# Design review: a nanobody against a DUF6881 protein

The target was the DUF6881 domain-containing protein from Nocardia tengchongensis.

Target sequence: MWYLQVTRTSAAGNEPLVTFSELFDDGIEFRKIQRFPDGRIGLAGGSIDTELTWLDEEPVPSIEELSNDSNLQAVRISHTEFQTEWLVAGGW

Starting nanobody, numbered sequentially along the chain: QVQLVESGGGLVQAGGSLRLSCAASRRIDDIHGSAWFRQAPGKEREFVAKRNWRSGSTTYGDSVKGRFTISRDNAEYLVYLQMDSLKPEDTAVYYCAALVENRASRFRDFLIYWGQGTQVTVSS

Co-folded model of the target and the binder:
């Protein structure tokens, strides 16, 4: 498992501003938190489903690939950092 | 940008049926999933149904499970909500939403598009 935070420097209202991801080693999503520009929060995984936040069946790109996009700030985070955001967003 | 338009709402007696449709203003070849929500006056928006078109995973809200069915016409990119055994508590504005793959970004998370709603009124 590894953990990723992706922040958009500019986000349309219908795309996430910040995404926190818990990923398998191959980049498949296990849990996800999305924060939208209007303050809406979405959760997916671990029996939680806020209905508009969906786990993708495709792997998340590597940090190297994400770093090639000037609209993205991609940072590897710890399990503790992810778990804190999960609980604050109302996840279980 | 894509606009979704709901149709098929109206007035129906309890025990009746309606089918709602959701059409895109233009074709969306990369719709990953679809959802229906509803909102009654003075209440919070309530989840009704969702389906992942790639995996086939389907979820219904507890209050509609067994009575409502989400489906799609693949040829015309129409999403349906079949509503059977309607009750007065189903009275609401119904909204469709689409989750579309964001192919313009290296982080290909989903874009969310919403319809403007269609009124369903169920009389006792």

All structures and outcomes here came from computational prediction, and none was measured in an assay.

## 1. S105F, R106K and L111R

The S105F, R106K and L111R swaps were predicted to compromise affinity severely. In the starting binder, S105 hydrogen-bonded to target R8, R106 lay against target N68 and D69, and L111 rested on target E15. A phenylalanine side chain cannot replace the serine's bond, but the candidate could not be placed reliably, so the cause stayed open.

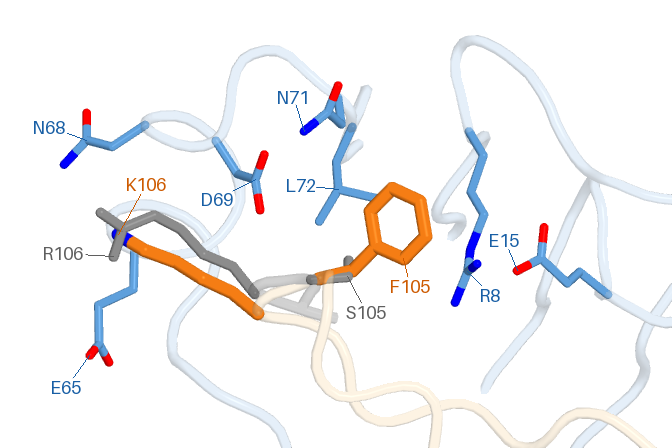
R106K and S105F are shown near target R8, N68 and D69, with old side chains gray, new ones orange and target residues blue. Dashes in these pictures mark polar contacts in a single prediction; the text counts only contacts that most of the models share.

## 2. S34G, R106N and L111G

As a result of S34G, R106N and L111G, predicted affinity fell. Binder N106 kept its contact with target D69, left N68 and bonded to the E65 backbone, while binder position 34 stayed peripheral. G111 gave up the leucine's packing against target E15, and binder N102 lost its bond to the same residue. A looser hold on E15 may have contributed.

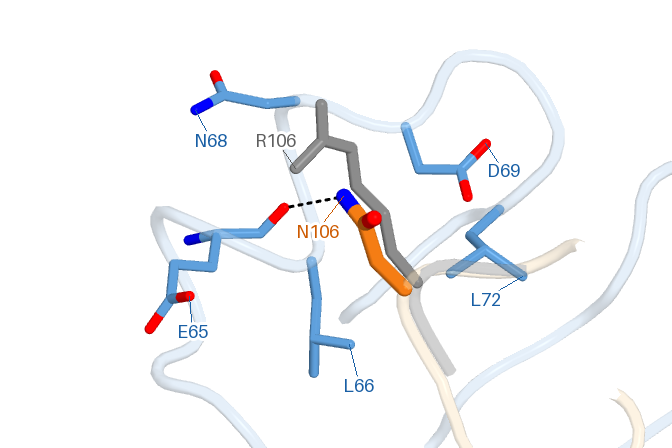
R106N is shown beside target E65, N68 and D69.

## 3. S34T, R51M and D109M

The swaps under evaluation were S34T, R51M and D109M, and the candidate was modelled as a far looser binder than the parent sequence. Binder S34 and R51 had only grazed target W54, whereas D109 had formed a salt bridge with target K32 and hydrogen bonds with T19 and Q34. Removing that carboxylate was a plausible cause, though no dependable complex emerged to confirm it.

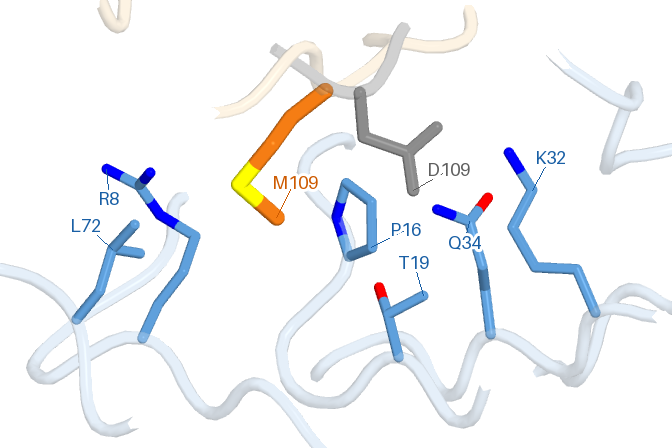
D109M is shown among target T19, K32 and Q34.

## 4. H32L and G33V

Carrying H32L and G33V, the binder was greatly impaired in predicted binding. Its H32 had leaned on target W54 and hydrogen-bonded to target E57. Leucine lacks the polar atoms for that bond, and valine allows fewer backbone shapes than glycine. Either might have unsettled CDR1, but the new contacts could not be established.

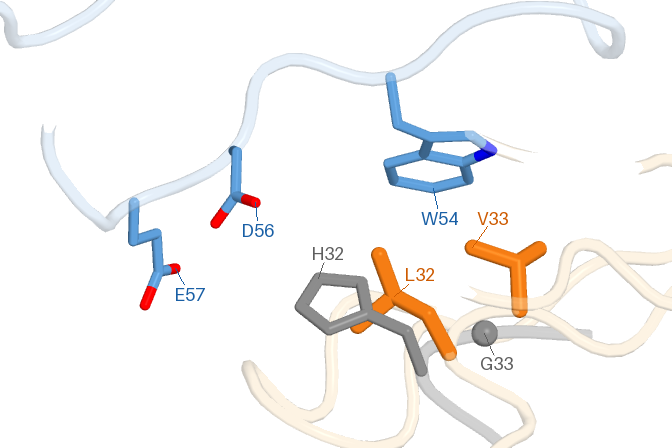
H32L and G33V are shown with target W54, D56 and E57.

## 5. F110S and L111R

Adding F110S and L111R was expected to make binding much weaker. Binder F110 had covered target W54 and D56, and L111 had touched target E15. Turning two adjacent hydrophobic residues polar probably stripped useful packing from CDR3, although the candidate's position on the target was uncertain.

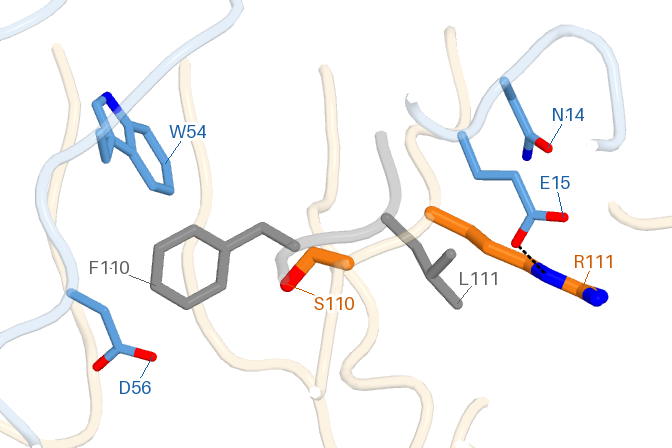
F110S and L111R are shown near target E15, W54 and D56.

## 6. N52R and I112V

The N52R and I112V swaps sharply reduced computed affinity. Binder N52 had contacted target W54 and bonded to E57, while binder I112 had nestled against target F36 and L52. Arginine may have fitted poorly beside W54, and the shorter valine may have left a gap. No trustworthy structure was available to separate these possibilities.

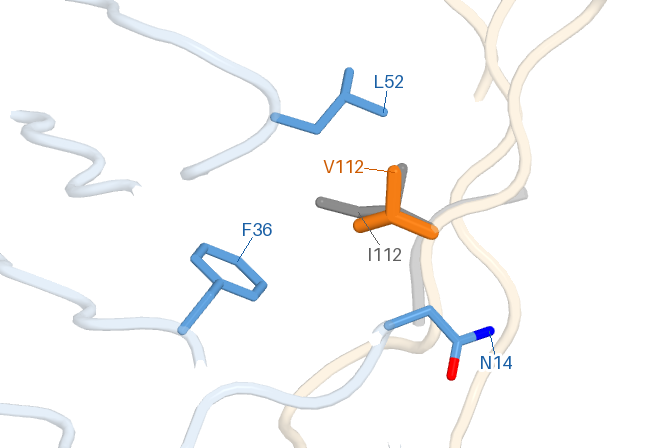
I112V is shown with target N14, F36 and L52.

## 7. L99S and R108N

As a result of L99S and R108N, predicted affinity rose, and this candidate became the parent sequence. Binder R108 had only skimmed the surface, whereas the shorter N108 hydrogen-bonded to target D56. S99 kept the leucine's contact with target W54 but let go of L52. Elsewhere, binder K50 gained a bond to the target E51 backbone and binder T59 one to target D49, while binder R54 lost its salt bridge to target E58. The new bonds may have outweighed the losses, but neither swap was tested alone.

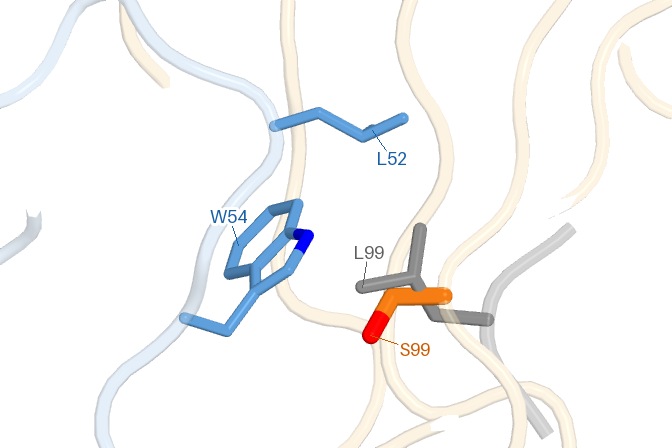
L99S is shown beside target L52 and W54.

## 8. H32K and N108R

Evaluated next were H32K and N108R, which gave a far looser predicted binder than the parent sequence. They replaced the side chains bonded to target E57 and D56, respectively, and left no credible binding arrangement. Positive charge near these acids was apparently no substitute for well-placed hydrogen bonds. Because the starting binder had docked with R108, that residue alone seemed an incomplete explanation.

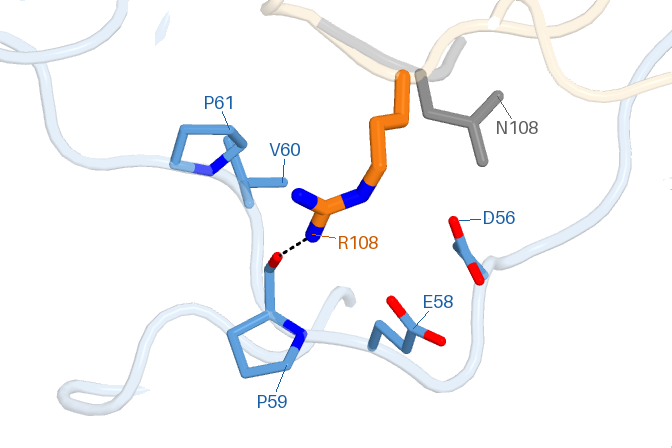
N108R is shown near target D56, E58 and P59.

## 9. R54Y, S99R and F110I

With R54Y, S99R and F110I, modelled binding was heavily impaired relative to the parent sequence. Binder R54 had formed salt bridges with target D56 and E57, which neutral tyrosine cannot do. Binder S99 and F110 had both touched target W54, so a bulky arginine and a branched isoleucine could also have disturbed the fit there. The resulting complex was too uncertain to interpret.

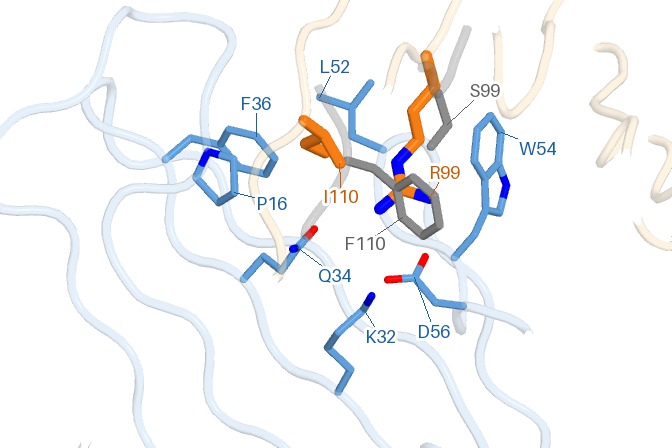
F110I and S99R are shown with target L52, W54 and D56.

## 10. G33S and F110S

Introducing G33S and F110S was predicted to make binding far weaker. Binder S110 hydrogen-bonded to target D56 but no longer covered target W54. Binder S33 did reach W54, yet the nanobody shifted, and its H32 lost hold of target W54 and E57. This suggested that small polar contacts could not make up for the aromatic ring, although G33S may have shared responsibility.

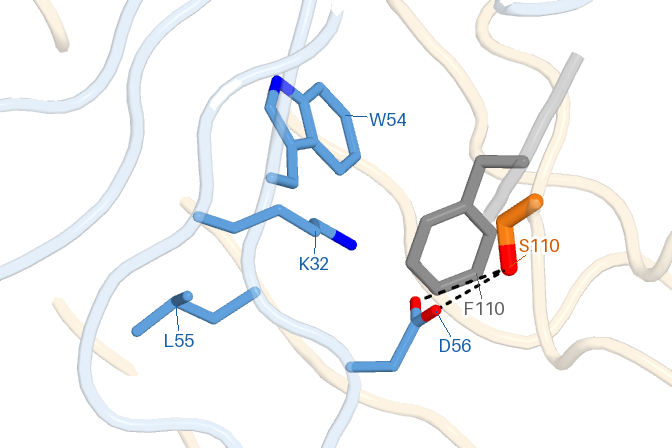
F110S is shown beside target W54 and D56.

## 11. N52D and T59L

The N52D and T59L swaps strongly compromised predicted affinity. Binder D52 stayed against target W54 but lost the bond to target E57, consistent with replacing a hydrogen-bond donor by a like-charged group. Binder L59 still touched target D49 but lacked the hydroxyl that had bonded to it. Both swaps thus withdrew donors from an acidic surface, a likely reason for the drop.

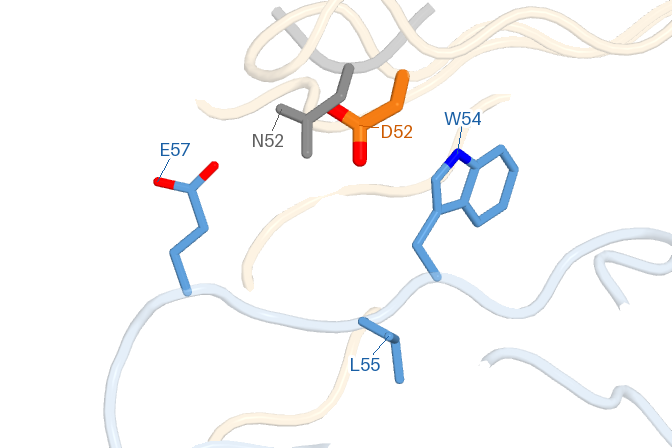
N52D is shown with target W54, L55 and E57.

## 12. A35V and R106E

As a result of A35V and R106E, computed affinity declined. Binder V35 reached target W54, while E106 lost target N68 and placed a negative charge against target D69. The salt bridge from binder K50 to target D49 also disappeared, as did the backbone bond from binder F107 to target R8. Repulsion and these losses may have outweighed the added packing.

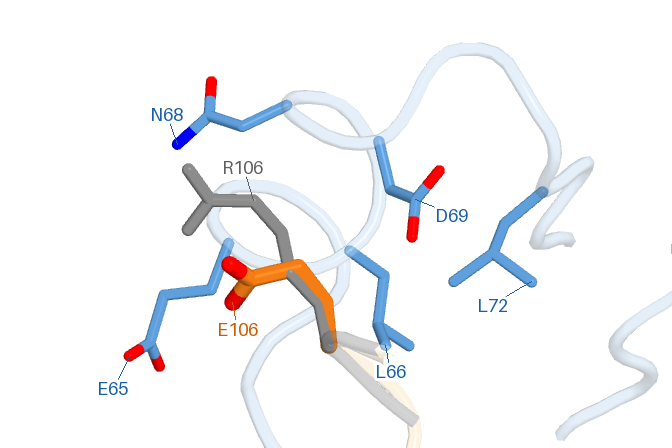
R106E is shown near target E65, N68 and D69.

## 13. A35L, N52Y and R106V

The swaps evaluated here were A35L, N52Y and R106V, and the candidate was predicted to bind more tightly than the parent sequence, which it replaced. Binder A35 had scarcely reached target L52, but L35 contacted target E51, L52 and W54. Y52 spread across target W54, L55 and E57, trading the asparagine's bond to E57 for one to the L55 backbone. Binder H32 made the same trade, and binder S55 took over bonding to E57. V106 retained only target D69. Fuller packing around W54 was a reasonable explanation, though no swap was isolated.

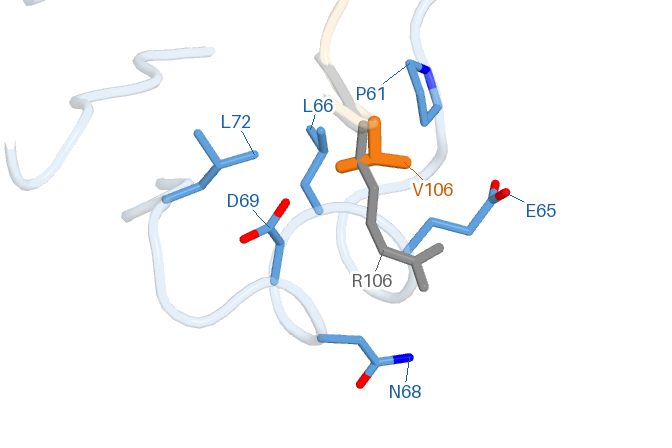
R106V is shown beside target L66, N68 and D69.

## 14. R51I and Y52R

Carrying R51I and Y52R, the binder was severely impaired in predicted binding. Its position 51 remained marginal to the interface. R52 kept target W54 but lost the tyrosine's contacts with target L55 and E57, including the backbone bond. The ring's fit may have mattered more than complementary charge, although an indirect effect of R51I remained possible.

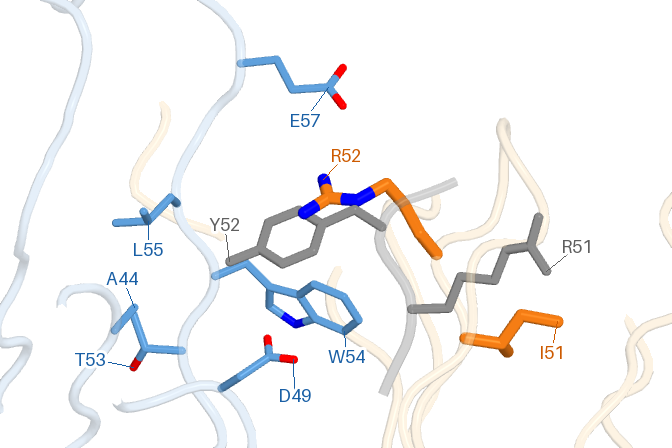
Y52R and R51I are shown with target W54, L55 and E57.

## 15. S34G and S57T

Adding S34G and S57T was expected to weaken binding greatly. Binder S34 and S57 had merely brushed target W54 and D49, respectively, and the candidate had no reliable placement. The contacts did not explain so large a loss.

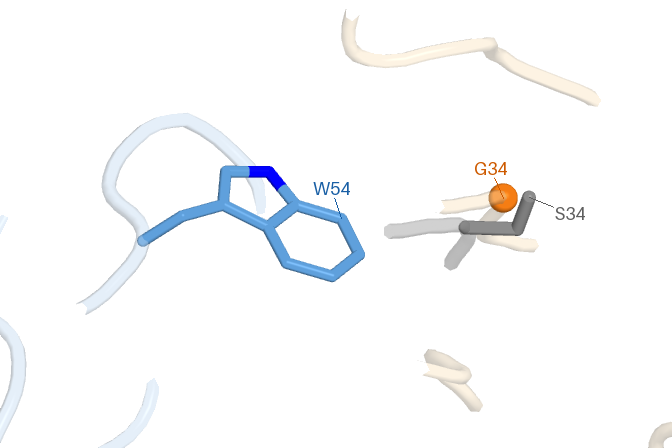
S34G is shown next to target W54.

## 16. L35A, Y52R and F110V

The L35A, Y52R and F110V swaps drastically lowered predicted affinity. All three replaced binder residues had pressed against target W54. Shortening the leucine and removing both rings probably dismantled much of the packing around it, though the new arrangement could not be resolved.

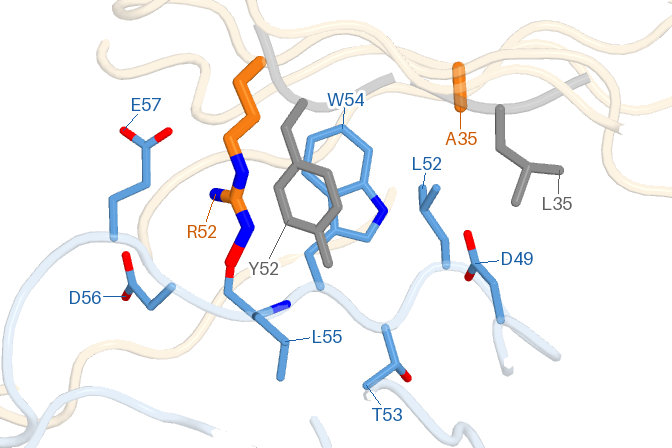
Y52R and L35A are shown among target L52, W54, L55 and E57.

## The resulting design and what the target wanted

Candidate 13 was the best overall, with predicted binding far better than that of the starting nanobody. It carried A35L, N52Y, L99S, R106V and R108N.

Final sequence: QVQLVESGGGLVQAGGSLRLSCAASRRIDDIHGSLWFRQAPGKEREFVAKRYWRSGSTTYGDSVKGRFTISRDNAEYLVYLQMDSLKPEDTAVYYCAASVENRASVFNDFLIYWGQGTQVTVSS

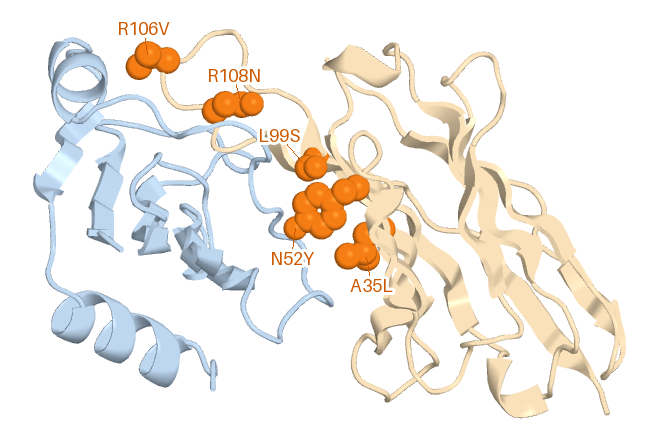
The whole final complex is shown with the target pale blue, the binder pale orange and the side chains that differ from the start as orange spheres.

The predictions favored surrounding target W54 with rings and hydrophobic side chains: binder H32, L35, Y52 and F110, alongside a small S99. Binder F107 filled a second patch at target V6, T19, V60 and L66, while binder I112 lay against target F36 and paired its backbone with that of target N14.

Around this packing, the favored design offered donors and positive charges to the target's acids. Binder K50 and T59 engaged target D49, binder R54 and S55 engaged target E58 and E57, and binder N102 and L111 met target E15. Binder S105 and the acidic D109 held target R8. Several of these positions, including K50 and F107, were never varied, so their value rested on modelled contacts alone.

The predictions disfavored candidates that removed the ring at binder position 110, replaced H32, D109 or L111, put arginine at 52, or introduced acids at 52 or 106 beside the target's own. Since every candidate combined swaps, these preferences were inferred from combinations rather than single changes.